# A nanobody against the PTS transporter subunit EIIB

This site confronts a binder with both signs of charge and little exposed hydrocarbon. Lysines project from helices, acidic residues lie on a neighbouring strand and loop, and only a few nonpolar side chains sit between them. Any polar group that a binder covers gives up its water and needs a partner in return.

The target is the PTS transporter subunit EIIB of Pseudostreptobacillus hongkongensis: MAMFMSDEARALLIYEGIGKKENVDSLENCSTRIRVGVNNLDIINRNLLLEAGAKDIVIVGEDGVQIVMGNKTVPVMEELKKIMK

The starting binder is a nanobody (VHH): QVQLVESGGGLVQAGGSLRLSCAASRRNDNTRAMAWFRQAPGKEREFVAKIKVRTGRTTYGDSVKGRFTISRDKGKNTVYLQMDSLKPEDTAVYYCAALVMEDYGGGVEFIYYWGQGTQVTVSS

Predicted starting complex, target first:
């Protein structure tokens, strides 16, 4: 079983898990978290986010999702921005 | 780019009302939200209100919640700010903003575009 996952593969899982470009209104990060503004929280797929390596998934308000990625945050975010295009 | 033009500012007495309008000069399909910000002389720019384009969901700054209402007219590509129960502290230049997802070839960025602002003055 492969225990390693590329940053691109993680980003692809996150992209699917947050509902793709259509569900994303904003995207930013700090050093340890990817912060997503979404249109519809109900379509967030938590299992995909966990598979991508999320340490925690925090719902903020009615439309915010924080994906705790630790030291993978920045490299995965860079790949996510490319996928979103 | 999106060009934004605000109107409806002016002088009003405390307790009064004003309605601001913001027209986008053309549609941008990647616009995610429209918002109002304000800046009083000598103070930092302050978030006022935001409306999400796809869902219509609204968010307000604490200082205006309950008194201001943001709304949008899809047919005219226009966003509004209804300001009720105005206070002298609401005196500021009010800026319309559009949050746009831009593709720069190497990835996307979420960018605010700004109007030039409209003055609102609330006298005591």
């Amino acid at each position: 079983m492969a225990m390693f996952m590329s940053d691109e593969a993680r980003a692809l899982l996150i992209y699917e898990g947050i509902g793709k470009k259509e569900n994303v209104d904003s995207l930013e990060n700090c050093s340890t978290r990817i912060r997503v503004g979404v249109n519809n929280l109900d379509i967030i797929n938590r299992n995909l986010l966990l598979e991508a390596g999320a340490k925690d998934i925090v719902i903020v308000g009615e439309d915010g999702v924080q994906i705790v990625m630790g030291n993978k945050t920045v490299p995965v975010m860079e790949e996510l921005k490319k996928i979103m295009k | 780019q999106v060009q934004l033009v605000e109107s409806g500012g002016g002088l009003v007495q405390a307790g009064g009302s004003l309605r601001l309008s913001c027209a986008a000069s053309r549609r941008n399909d990647n616009t995610r939200a429209m918002a109002w910000f304000r800046q009083a002389p000598g103070k930092e720019r302050e978030f006022v209100a935001k409306i999400k384009v796809r869902t219509g969901r609204t968010t307000y700054g604490d200082s205006v919640k309950g008194r201001f209402t943001i709304s949008r007219d899809k047919g005219k590509n226009t966003v509004y700010l209804q300001m009720d129960s105005l206070k002298p502290e609401d005196t500021a230049v009010y800026y319309c903003a559009a949050l746009v997802m831009e593709d720069y070839g190497g990835g996307v960025e979420f960018i605010y575009y700004w109007g030039q602002g409209t003055q609102v003055t609330v006298s005591s």

Residues are numbered sequentially along each chain, without an antibody scheme. Structures and changes in binding are all computed here, and none is measured. Each candidate adds mutations to the current lead, initially the starting binder, and is compared with it.

## CDR1, CDR2 and the CDR3 tip

R32→K with G107→L is predicted to weaken binding to the target. In the lead, R32 of CDR1 hydrogen-bonds to the backbone of target K21 and V24 and rests against D25, while G107 of CDR3 grazes target K81, K82 and K85. The candidate has no reliable modelled pose. Lysine keeps the charge but may not bridge backbone oxygens as arginine does, or leucine may crowd the loop.

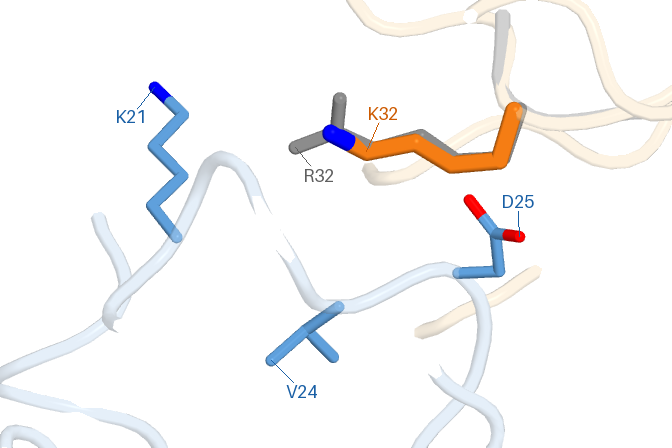
R32→K beside target K21, V24 and D25, with the old side chain gray, the new one orange and target residues blue, as in all close-ups. Only one of the repeated predictions is pictured each time, with dashes for its possible hydrogen bonds; only those that persist from model to model count as bonds in the text.

D103→W, G106→Y and V108→H together are computed to be very unfavorable for binding. Binder V108 normally lies against target K81, M84 and K85, with a main-chain hydrogen bond to K81. Binder D103 leans on K85, and G106 skims K82. No dependable pose emerges, perhaps because three rings are too much bulk for this stretch of CDR3.

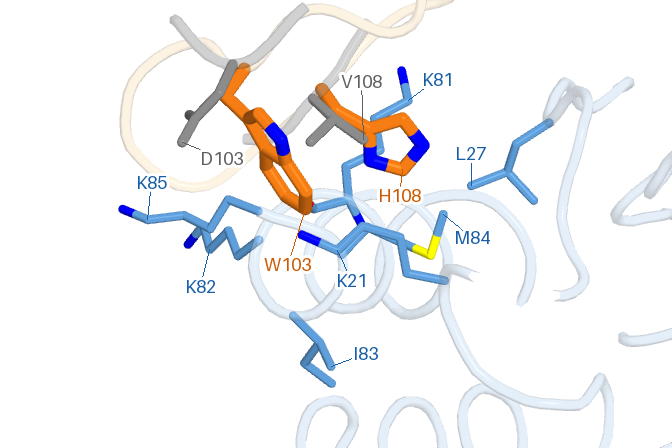
V108→H and D103→W, laid onto the lead's pose, near target K21, K81, M84 and K85.

R32→V with K52→Y likely disfavors complex formation, and strongly. K52 of CDR2 forms salt bridges with target D25 and D63 and hydrogen-bonds to the backbone of V38. Tyrosine cannot balance those acids, and valine cannot supply the hydrogen bonds of R32. Either loss could explain why the model fails to place this candidate with confidence.

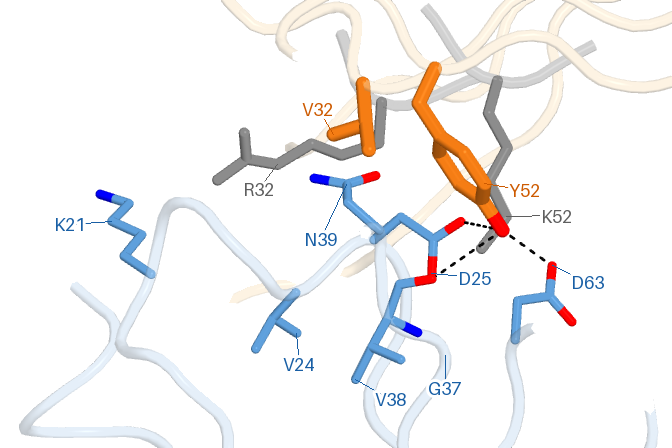
K52→Y and R32→V among target K21, V24, D25, V38 and D63.

D103→E with V108→F greatly weakens predicted binding. The pose is uncertain, so the new contacts are unknown. Glutamate only lengthens the acid beside target K85, whereas phenylalanine puts a large ring where valine fits against K81, M84 and K85. The ring seems the likelier problem, though neither mutation is tested alone.

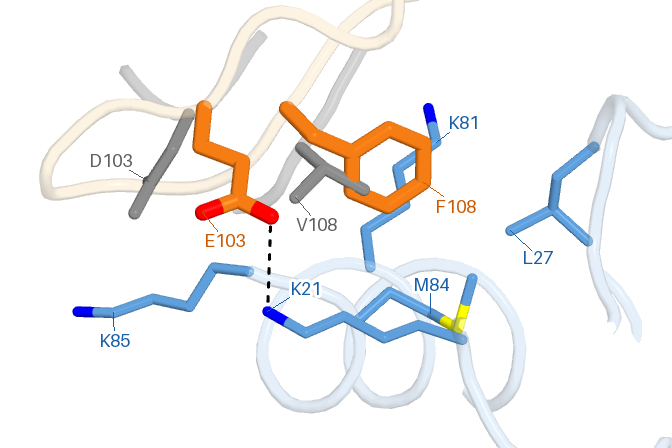
V108→F and D103→E near target K81, M84 and K85.

D103→Y with Y104→I is roughly neutral for predicted binding. Binder Y103 keeps the contact with target K85 and adds a hydrogen bond to K21, and binder E109 settles against K81. Position 104 has no persistent target contact as either residue. Position 103 can evidently hold an uncharged ring here, but the extra contacts bring no net gain and the lead stays.

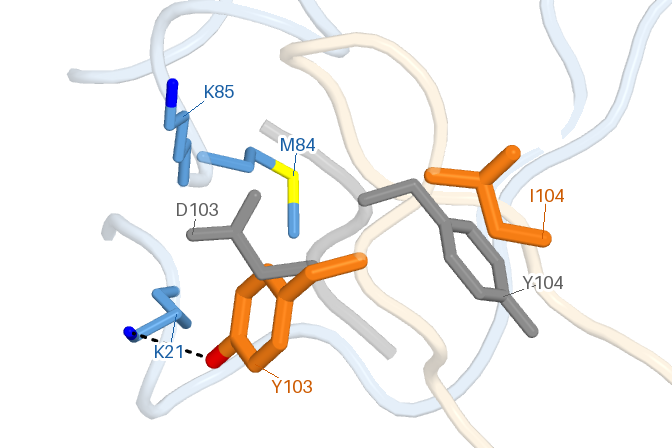
D103→Y and Y104→I with target K21, M84 and K85.

## The CDR2 edge and the adjoining loops

R57→Y with G106→S likely disfavors complex formation. In the lead, R57 of CDR2 makes a salt bridge with target E62 and touches D63, while G106 only brushes K82. The candidate cannot be placed reliably. Removing a positive charge beside these acids is a plausible cause, although serine may also alter the CDR3 turn.

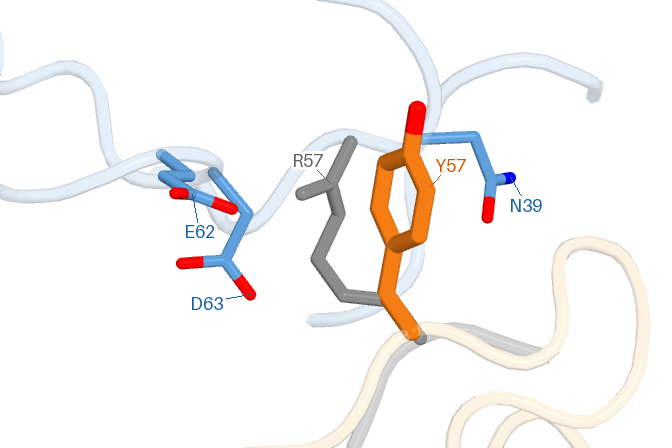
R57→Y beside target N39, E62 and D63.

R54→I, T55→I and G106→D together strengthen predicted binding, and this candidate becomes the current lead. Binder I55 keeps the contact with target N39, whereas I54 only grazes E22, D25 and the N39 that arginine rested on. Binder D106 sits loosely by target K82 and K85. Elsewhere, binder E109 gains close contact with K81, and K52 loses its snug fit against D25 but keeps the salt bridge. An acid near lysines makes electrostatic sense, but the contacts do not single out a cause.

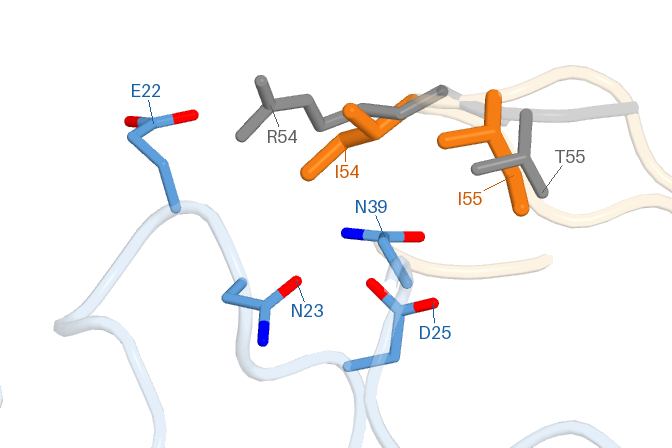
R54→I and T55→I near target E22, D25 and N39.

D103→V, D106→G and F110→N are predicted to be very unfavorable for binding, and they leave no trustworthy pose. Binder F110 lies across target D25, S26 and L27, a broad surface that the small, polar asparagine would struggle to cover. The candidate also removes both CDR3 aspartates near target K85, so the loss cannot be assigned to F110 alone.

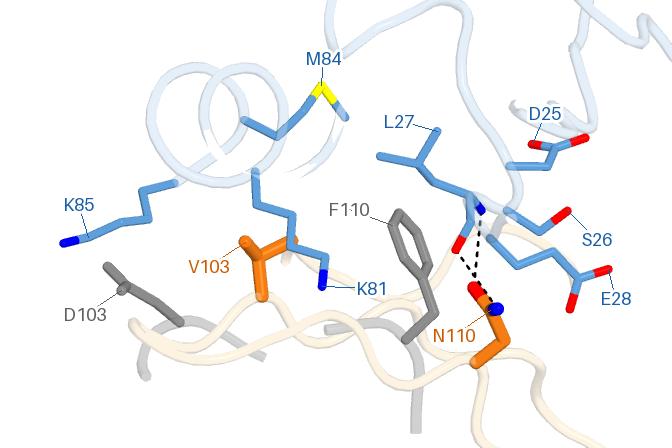
F110→N and D103→V near target D25, S26, L27 and K85.

R32→L with G107→E likely disfavors complex formation by a wide margin, again without a credible pose. Leucine has no side-chain donors for the backbone of target K21 and V24. Glutamate might seem suited to the lysines near binder position 107, but it replaces a glycine whose flexibility the loop may need.

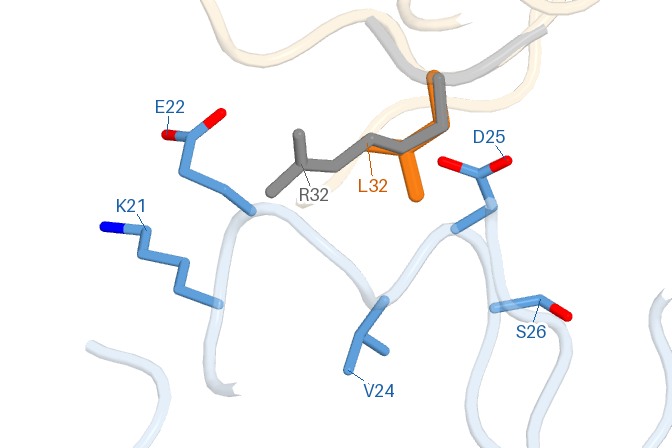
R32→L, laid onto the lead's pose, beside target K21, V24 and D25.

## Along CDR3

G105→W with V108→I leaves predicted binding about unchanged, and the lead is retained. Binder I108 reproduces valine's contacts with target K81, M84 and K85, including the main-chain hydrogen bond. Binder W105 barely reaches K85 and loses glycine's backbone hydrogen bond to it, but neighbouring Y104 makes one instead. That exchange may explain the even result.

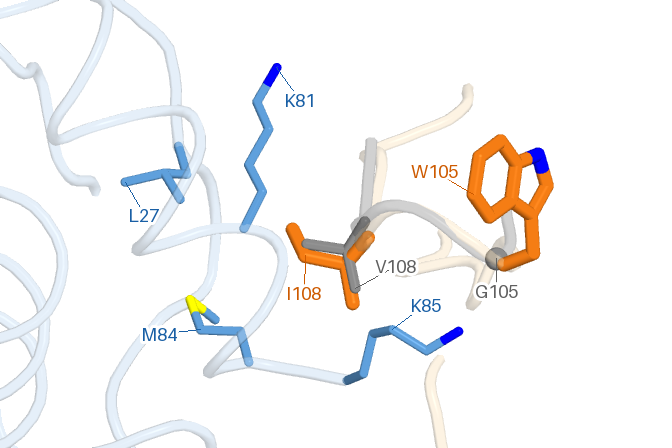
V108→I and G105→W with target L27, K81, M84 and K85.

D103→T with Y104→I is favorable for predicted binding and gives the new lead. Binder T103 rests on target K85 as aspartate did, and I104 still has no lasting target contact. The visible gain is at binder D106, which now lies against target K82 and forms a salt bridge with it. The mutations may act by letting the loop settle differently. Y104→I also appeared in a neutral candidate, but with tyrosine at 103 and before D106 was present.

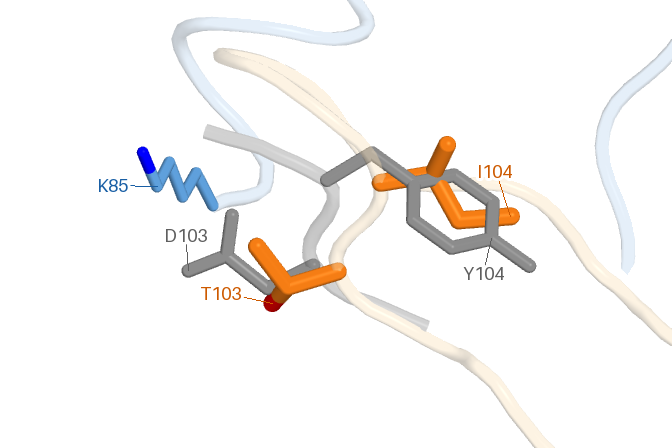
D103→T and Y104→I beside target K85.

L99→R with Y112→I likely favors complex formation, and both are carried into the lead. Leucine only skimmed target D25 and S26, whereas the longer R99 lies against S26. Position 112 stays clear of the target, and binder F110 extends its contact to target V24. A positive charge near D25 may help, although no salt bridge from R99 appears here.

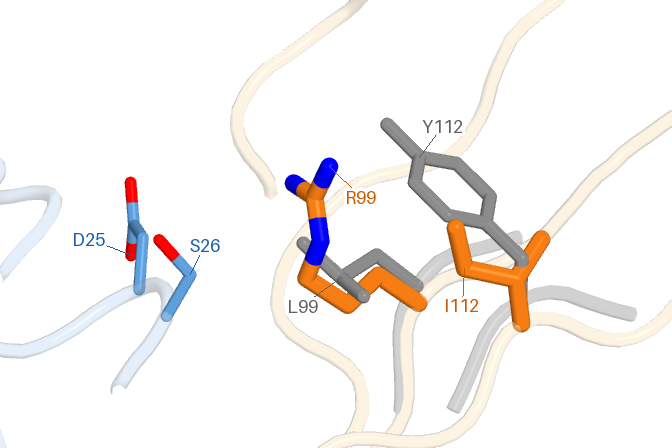
L99→R and Y112→I near target D25 and S26.

## Around the target's N39 loop and C-terminal end

R32→N with I54→V is predicted to weaken binding sharply, and the pose becomes unreliable. Binder I54 has only glancing contact with target E22 and N39, so trimming it looks like the smaller change. Asparagine can donate hydrogen bonds, but it is uncharged and probably too short to reach the backbone of target K21 and V24 as R32 does.

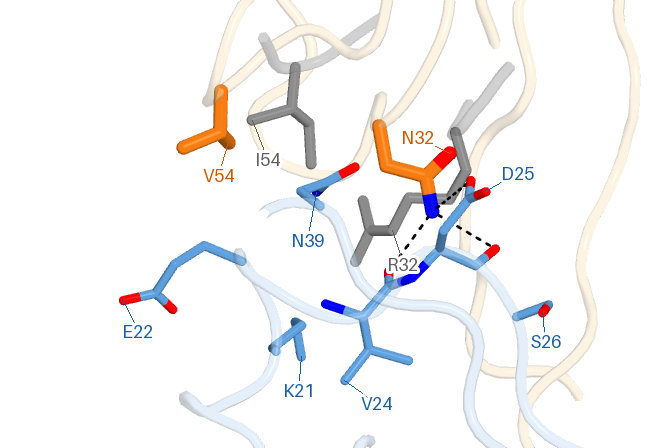
R32→N and I54→V near target K21, V24, D25 and N39.

T103→A with V108→R is computed to be highly unfavorable for binding. Alanine offers target K85 less surface than threonine. Arginine brings a long, positive side chain into valine's place between target K81 and K85, where repulsion and crowding are both plausible. With no settled pose, these remain inferences.

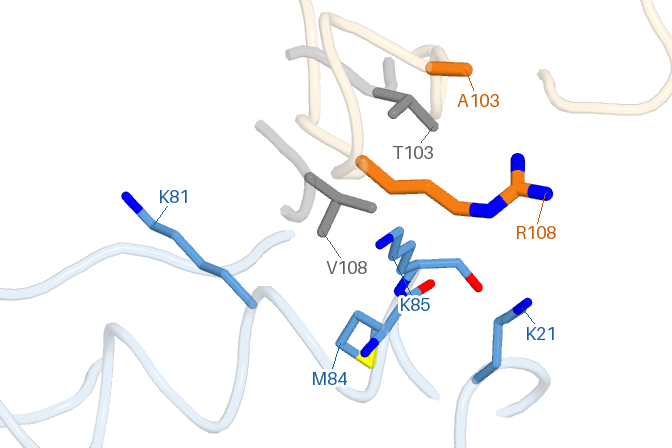
V108→R and T103→A near target K81, M84 and K85.

I55→Y with T103→W likely disfavors complex formation to a large degree. Binder Y55 still contacts target N39, W103 still contacts K85, and K52 regains its close fit against D25. The contacts do not explain the loss, and they show that a larger side chain can keep its partner without the design benefiting.

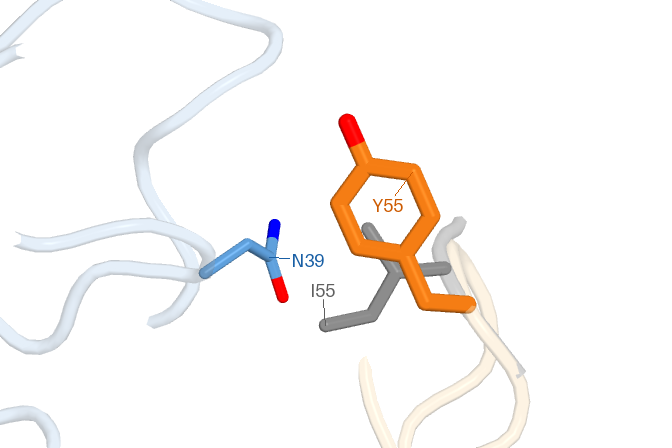
I55→Y beside target N39.

I55→Y with F110→N substantially weakens predicted binding. Binder Y55 stays against target N39. The contacts of F110 with target V24, D25, S26, L27 and M84 give way to a hydrogen bond from N110 to the L27 backbone. Binder R99 gains a salt bridge with D25, and M101 shifts from K21 to V24 and M84, while R32 loses its hydrogen bond to K21. The new contacts apparently do not replace the ring, though I55→Y, shared with the previous candidate, may also contribute.

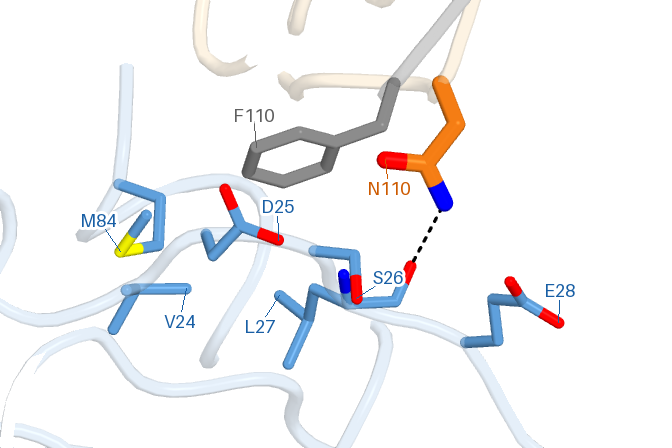
F110→N among target V24, D25, S26, L27 and M84.

## What the site asks of a binder

The best design is the lead reached with L99→R and Y112→I, which also carries R54→I, T55→I, D103→T, Y104→I and G106→D. It has a confidently modelled interface and is predicted to bind far better than the starting nanobody.

Its sequence is: QVQLVESGGGLVQAGGSLRLSCAASRRNDNTRAMAWFRQAPGKEREFVAKIKVIIGRTTYGDSVKGRFTISRDKGKNTVYLQMDSLKPEDTAVYYCAARVMETIGDGVEFIIYWGQGTQVTVSS

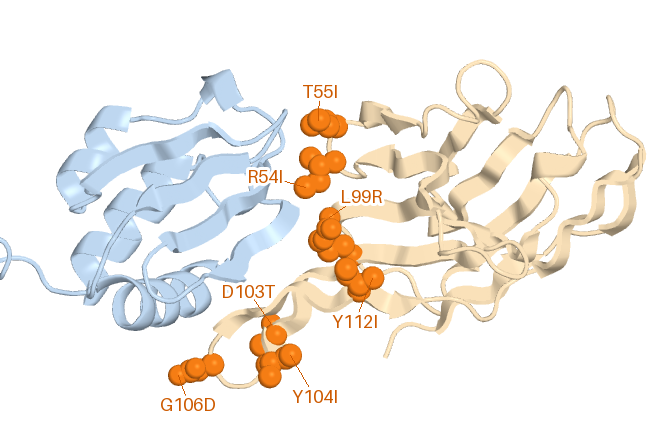
The final complex, with the target pale blue, the binder pale orange and side chains that differ from the start as orange spheres.

The predictions favor long, positive side chains around target D25. Binder R32 reaches the backbone of K21 and V24, K52 pairs with D25 and D63, and R99 rests on S26. Binder R57 also stays, now hydrogen-bonded to the backbone of target N39, beside which I55 sits. Facing the target's C-terminal lysines, the predictions favor acids, with binder D106 paired to K82 and E109 to K81, and a modest threonine at 103 against K85.

Between these charged regions, the favored binder has phenylalanine at 110, covering target V24 to L27 and M84, and a compact branched residue at 108, either valine or isoleucine. The predictions argue against replacing R32, even with lysine, or giving up K52, R57, G107 or F110. They also argue against a ring or positive charge at 108 and tyrosine at 55. Every mutation was tested in combination, so these warnings are firmest where the pattern repeats, at binder positions 32 and 108.